User: A loop methionine, right after a pair of leucines, marks the binding site on this bacterial STAS domain-containing protein.

The target is: MTMEFATEIVGEKGYIRVNGDLDSEASGEALRKAFNEIFDKGKRTVVLDLSGVQIINSYGIGKVLMCYKRLKAENGVLMVKPLQGFVKEAFELLMLDKLIQIAG

The starting minibinder, 71 residues long, is: PTAYAIILTQGRKAILLVASGDQGDRAEGKRILAALQVLRRESKAEIRRTSRRAQIAIDALFSVMEVLARD

Backbone model:
Amino acid sequence: MTMEFATEIVGEKGYIRVNGDLDSEASGEALRKAFNEIFDKGKRTVVLDLSGVQIINSYGIGKVLMCYKRLKAENGVLMVKPLQGFVKEAFELLMLDKLIQIAG
Amino acid sequence: PTAYAIILTQGRKAILLVASGDQGDRAEGKRILAALQVLRRESKAEIRRTSRRAQIAIDALFSVMEVLARD
């Protein structure tokens, strides 16, 4: 259905909360735009809260990885809130839990 | 081992290698990716007979490897 993205900057950290599925070009583009809002303000520690996401596919995963790569290139860090259900299984299958810091 | 099993185990290994900051690890991961691309192409019929979940996992594995392997 309709994706909902909430962004917030607290100190040197940017927060992105996603509600809805990350399984389309439109949802991936929305994630990219939310990330750019924080990145363009100079924040290089970004917390991505995927707890409201039930389904993610290669489109969504690719966009998360692009955020990861952009931060890494600038010595920043992407952290992902603990996941559940299918999204957690997908991250573990793809070793993303080994590459991307999982926030507590 | 099935093509799916090989892609799963070696793909996960390649992901960690191409994500590494070490040049040797990245080169090895890229070699594994190239070999898995050949296996995927040669095993299309076998892969098409796997479950939908397995086919989605294969697509995701290649997407991740390819995104991370690009400089």
């Amino acid at each position: 259905m309709t994706m909902e993205f909430a962004t917030e900057i607290v100190g040197e950290k940017g927060y992105i909360r996603v509600n809805g599925d990350l399984d389309s070009e439109a949802s991936g583009e929305a994630l990219r735009k939310a990330f750019n809002e924080i990145f363009d303000k100079g924040k290089r520690t970004v917390v991505l809260d995927l707890s409201g996401v039930q389904i993610i596919n290669s489109y969504g995963i690719g966009k998360v990885l692009m955020c990861y790569k952009r931060l890494k290139a600038e010595n920043g860090v992407l952290m992902v809130k603990p996941l559940q259900g299918f999204v957690k299984e997908a991250f573990e299958l793809l070793m993303l839990d080994k590459l991307i810091q999982i926030a507590g | 081992p099935t093509a799916y099993a090989i892609i799963l185990t070696q793909g996960r290994k390649a992901i960690l290698l191409v994500a590494s900051g070490d040049q040797g690890d990245r080169a090895e991961g890229k070699r594994i990716l190239a070999a898995l691309q050949v296996l995927r192409r040669e095993s299309k019929a076998e892969i098409r007979r796997t479950s939908r979940r397995a086919q989605i996992a294969i697509d995701a594995l290649f997407s991740v490897m390819e995104v991370l392997a690009r400089d």

How do they meet?

Expert: Every structure and outcome here is a computed view of the interface, not a laboratory measurement. The binder's first helix lies against target L93, L94 and that methionine, M95. Its third helix also covers L94 and runs on to target L65, Y68 and K69.

User: Hypothetically, would V64Y make this binder worse at binding the target or better?

Expert: Far worse, by prediction. Binder V64, on the third helix, rests against target L65 and L94. With tyrosine there, no reliable bound arrangement emerges, which suggests that the ring is too large for the space. The starting design remains the incumbent, the best so far.

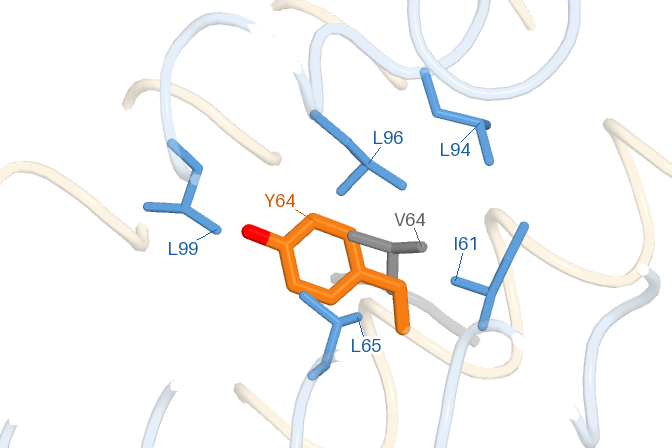
Binder edit V64Y, with the old side chain gray, the new one orange, and target residues including I61, L65 and L94 blue. Dashes in these pictures mark polar contacts in a single prediction; the text goes by what most predictions agree on, which may be fewer bonds.

User: Is binding to the target preserved in the R70A variant?

Expert: Preserved and improved, the prediction says. Binder position 70, in the loop after the third helix, hydrogen-bonds to target K69 through its backbone, so alanine keeps the bond. The gain may come from removing a positive charge near that lysine. R70A is carried forward in the new incumbent.

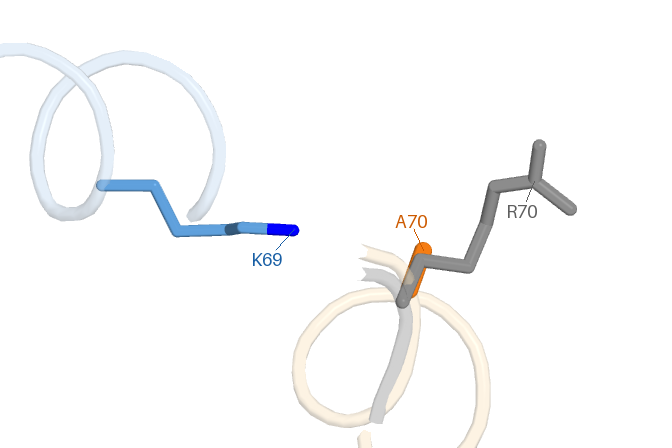
Binder edit R70A beside target K69.

User: How is the thermodynamic favourability of binding affected by R12Y?

Expert: It is predicted to fall steeply. Binder R12, on the first helix, hydrogen-bonds to the backbone of target E92 and L93 and lies against L93 and M95. Tyrosine retains only the L93 bond and the M95 contact, and binder I15 loses target L94. One hydroxyl probably cannot replace arginine's several hydrogen-bond donors.

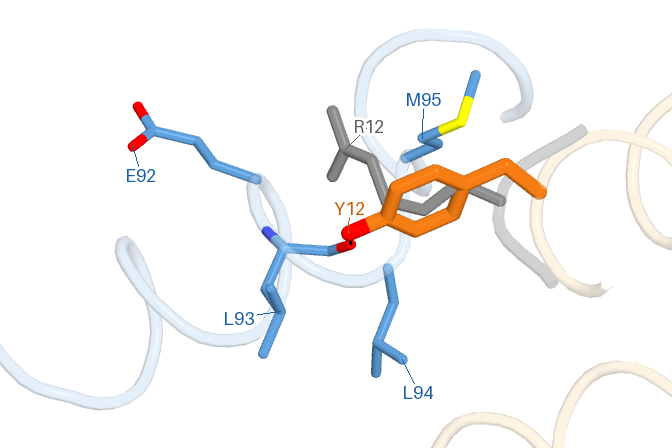
Binder edit R12Y with target E92, L93, L94 and M95.

User: Would swapping the incumbent for the V64A variant improve our hit against the target?

Expert: Yes, a predicted improvement. Where valine presses on target L65 and L94, alanine only grazes I61 and L65, while binder I56 gains a contact with target N57. A smaller side chain may let the third helix settle more comfortably. The incumbent now carries R70A and V64A.

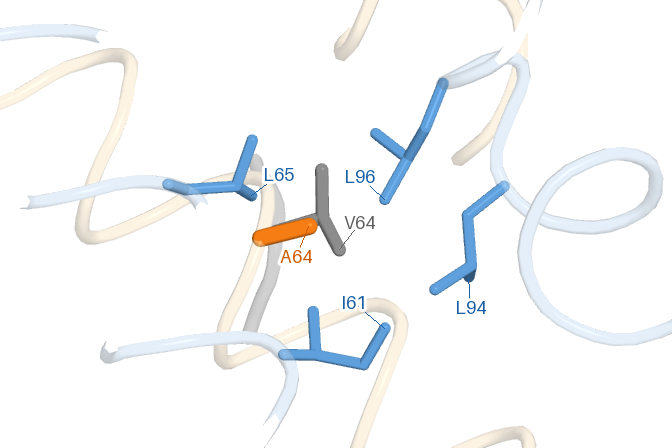
Binder edit V64A among target I61, L65, L94 and L96.

User: Would A70G make binding worse or better?

Expert: Neither, as modelled. Glycine keeps the backbone hydrogen bond to target K69, though binder I56 loses target N57. This fits the idea that position 70 works through its main chain and needs no side chain. The incumbent keeps alanine.

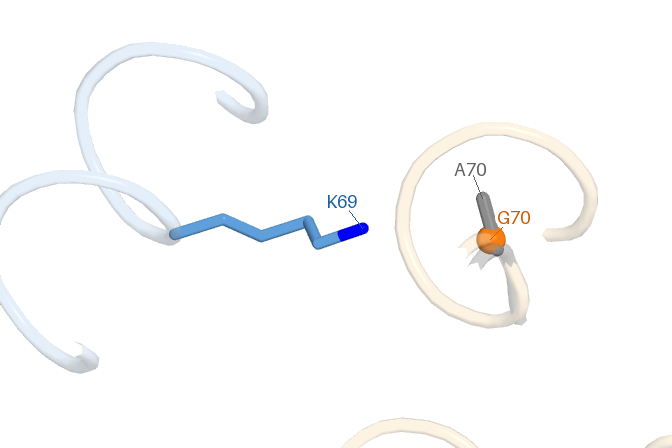
Binder edit A70G beside target K69.

User: Does the R53M variant preserve binding?

Expert: Yes, predicted binding is essentially preserved. Binder R53, on the third helix, touches target F86 and forms a salt bridge with E89. Methionine keeps the F86 contact but gives up the bridge, which therefore seems to add little, as is common for charge pairs that compete with water. The edit is not kept.

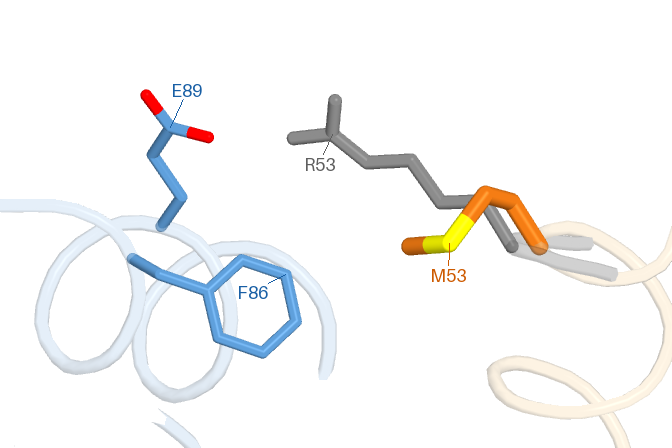
Binder edit R53M with target F86 and E89.

User: What does D59E do to the favourability of binding?

Expert: It is about unaffected in the prediction. At this third-helix position, aspartate and the longer glutamate both merely brush target S58, and the charge is unchanged. Binder I56 loses target N57 at no evident cost. The incumbent stands.

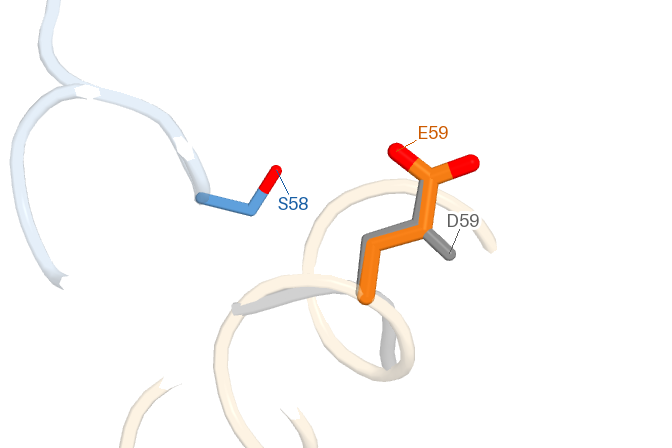
Binder edit D59E near target S58.

User: Would the Q37R variant be an improvement on the incumbent?

Expert: No, it is computed to be a lateral change. Binder position 37 is on the second helix, where neither glutamine nor arginine makes lasting contact with the target. Elsewhere, binder V67 picks up target G62 and binder I56 releases target N57. The edit is left behind.

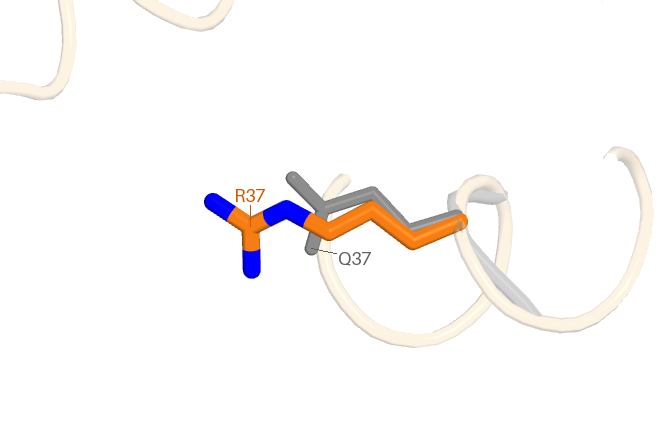
Binder edit Q37R, with no target residue close enough to be drawn.

User: Hypothetically, is the binder better or worse with L68F?

Expert: Much worse, according to the prediction. Binder L68, on the third helix, sits against target L65 and Y68. Phenylalanine keeps both and adds target K69 and L99, while binder L16 gains L99 and binder V67 leans on K69. These added contacts do not explain the loss, though the rigid ring may crowd the site.

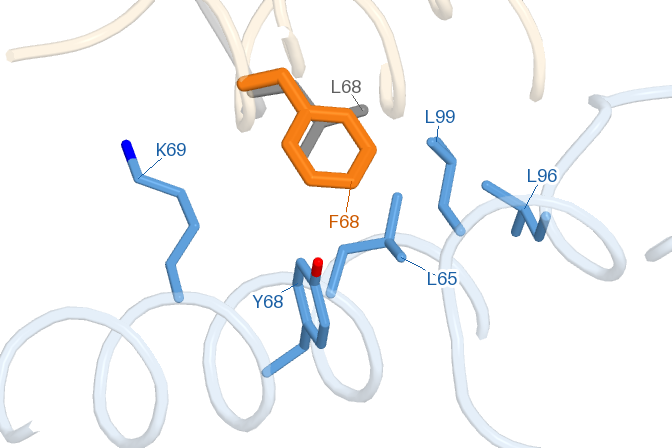
Binder edit L68F among target L65, Y68, K69 and L99.

User: Is binding preserved if R12Y is made now, with V64A in place?

Expert: No, modelled binding is greatly reduced. Tyrosine touches target M95 but makes neither of arginine's hydrogen bonds to the E92 and L93 backbone. Binder L8 also loses target L93, binder L16 loses M95, and binder I56 loses N57. In both backgrounds, arginine appears to hold the first helix in position.

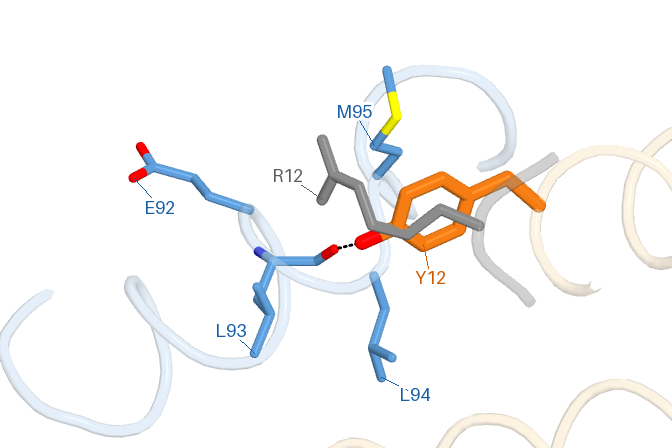
Binder edit R12Y beside target E92, L93, L94 and M95.

User: How does S63T affect the favourability of binding?

Expert: It is expected to stay about level. Binder S63, on the third helix, touches target S58 and hydrogen-bonds to its backbone. Threonine keeps the touch without the bond, so that bond looks dispensable, or the extra methyl compensates. Serine stays in the incumbent.

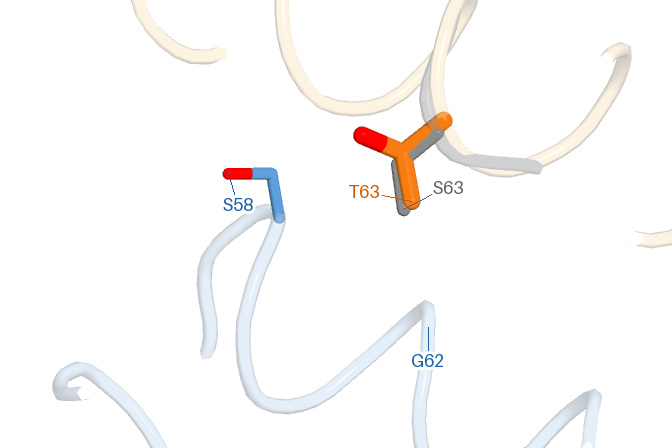
Binder edit S63T with target S58 and G62.

User: Would trading the incumbent for the A19E variant improve our hit?

Expert: No, the prediction is a sideways move. Binder A19, on the first helix, contacts target L99 and bonds to K72 through its own backbone. Glutamate keeps L99, forms a salt bridge with K72 instead, and both touches and hydrogen-bonds to target Y68. However, binder R26 comes near the like-charged target K69, and binder I56 loses N57, perhaps cancelling the gains. Alanine stays.

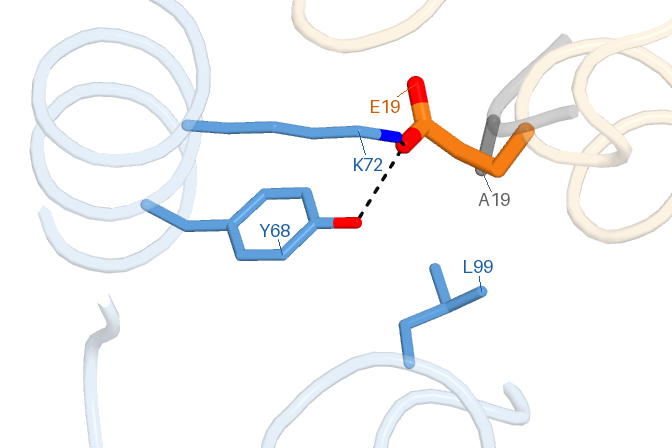
Binder edit A19E with target Y68, K72 and L99.

User: Would L61K weaken binding or strengthen it?

Expert: It is predicted to weaken it severely. Binder L61, on the third helix, rests on target L94. Lysine still does, and adds a hydrogen bond to the backbone of target L93, while binder V67 gains G62. But binder R12 loses its bonds to target E92 and L93 and its packing against L93. The lysine plausibly displaces the arginine by competing for the same backbone and repelling its charge.

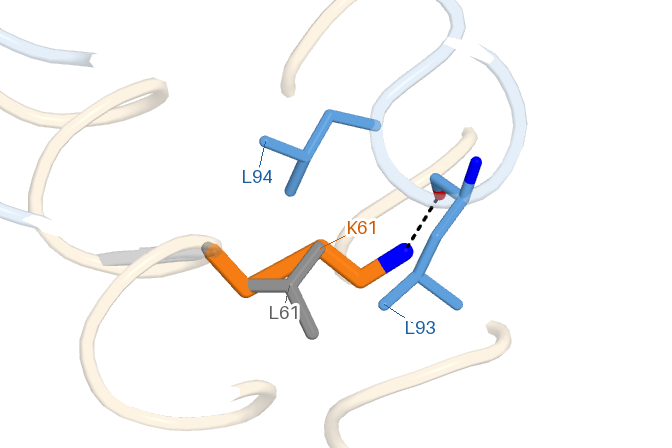
Binder edit L61K beside target L93 and L94.

User: Does binding hold up in the A70E variant?

Expert: Yes, it is essentially preserved in the prediction. The backbone bond to target K69 persists, and binder I56 loses target N57. Glutamate forms no salt bridge with the lysine. Since alanine, glycine and glutamate fare alike, the benefit here seems to lie in being rid of arginine. The incumbent is unchanged.

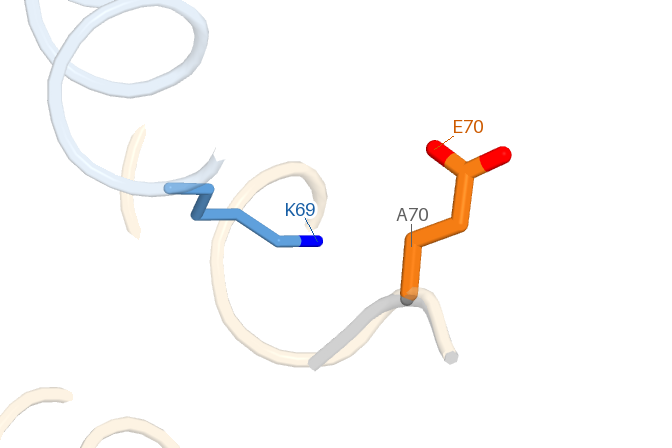
Binder edit A70E beside target K69.

User: How does the favourability of binding respond to A64Y?

Expert: Computed favourability drops sharply. Alanine's light touch on target I61 and L65 gives way to a complex that cannot be placed with confidence. Tyrosine fares badly whether it replaces valine or alanine, and alanine beats valine, so room at binder position 64 is probably scarce.

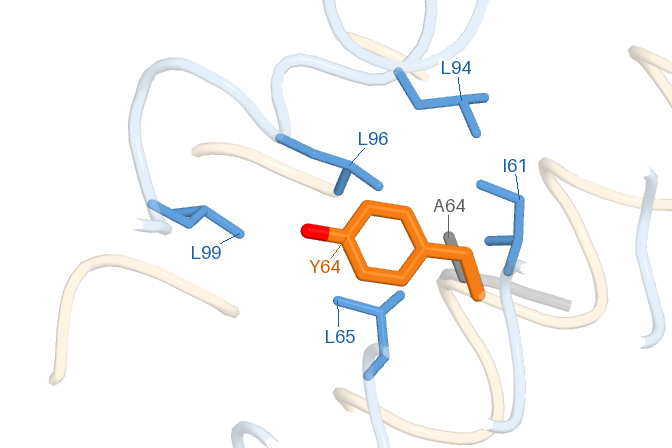
Binder edit A64Y, laid onto the earlier design's pose, with target I61, L65, L94, L96 and L99.

User: Would replacing the incumbent with the L61V variant be a step up?

Expert: No, it is a lateral change by prediction. Valine maintains the contact with target L94, although binder L8 loses target L93. Unlike lysine, this smaller nonpolar residue leaves the bonds of binder R12 intact, which may be why it is tolerated. Leucine is retained.

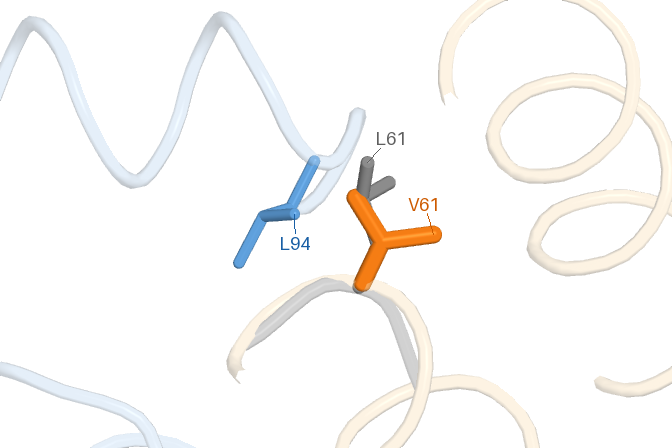
Binder edit L61V against target L94.

User: Hypothetically, would A60R leave binding better or worse?

Expert: Worse, as modelled. Binder A60, on the third helix, lies against target L94. Arginine keeps that contact, reaches target A90 and hydrogen-bonds to the backbone of the target's I56. The binder's own I56 loses target N57, and binder V67 gains G62. The contacts give no clear cause, but burying a long, charged side chain may cost more than the new bond repays.

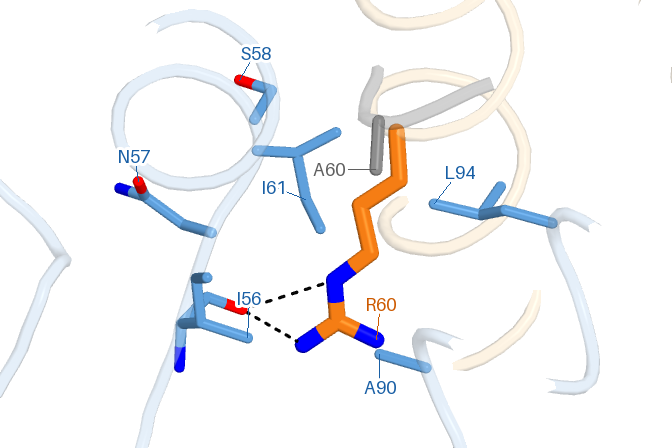
Binder edit A60R with target residues including I56, N57, A90 and L94.

User: Is binding preserved in the V67W variant?

Expert: No, predicted binding is drastically reduced. Binder V67, late in the third helix, nestles against target L65 and M66, and its backbone hydrogen-bonds to K69. Tryptophan yields no trustworthy placement, so its contacts are unknown. Its bulk likely keeps the binder's helix from lying along the target's.

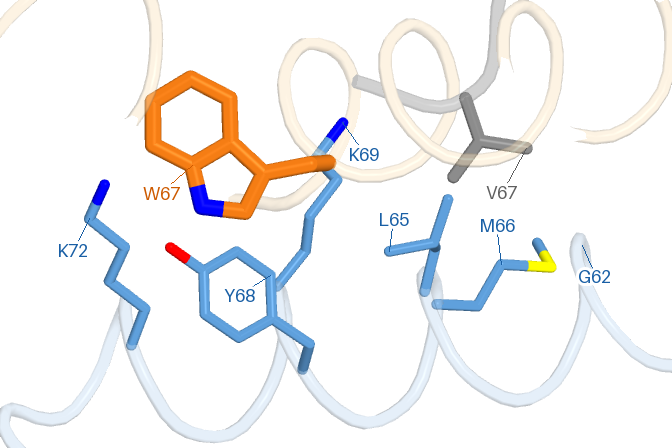
Binder edit V67W, laid onto the earlier design's pose, with target residues including G62, L65, M66 and K69.

User: Which design comes out best overall?

Expert: The incumbent with R70A and V64A, which has a confidently modelled interface and is predicted to bind far better than the start.

Its sequence is: PTAYAIILTQGRKAILLVASGDQGDRAEGKRILAALQVLRRESKAEIRRTSRRAQIAIDALFSAMEVLAAD

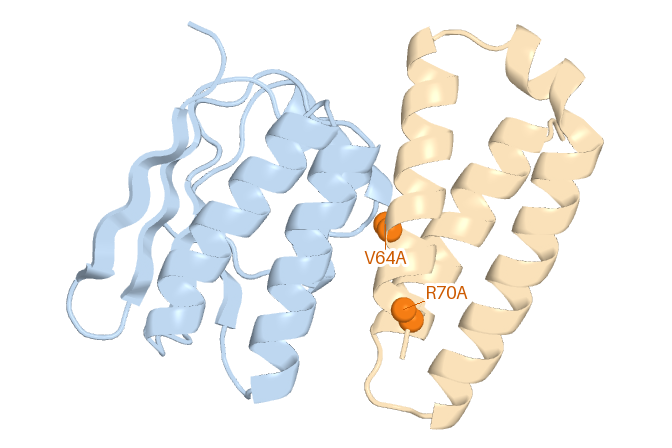
The whole final complex, with the target pale blue, the binder pale orange, and the side chains that differ from the start as orange spheres.

User: What does this target want from a binder?

Expert: The predictions favor compact nonpolar side chains over the patch around target L65 and L94. On the binder, that means alanine at 60 and 64, leucine or valine at 61, valine at 67 and leucine at 68. They also favor arginine at 12, bonding to the backbone of target E92 and L93. Binder L8, I15 and L16 pack around it, though no edit tests them.

Binder position 70 contributes through its backbone and does similarly with alanine, glycine or glutamate. Positions 19, 37, 53, 59 and 63 each tolerate the one substitution tried, and neither adding a salt bridge at 19 nor removing one at 53 changes much.

The predictions disfavor aromatic bulk at binder 64, 67 and 68, long positive side chains at 60, 61 and 70, and edits that break the hydrogen bonds of R12. On this surface, they favor a close, uncrowded fit over extra contacts.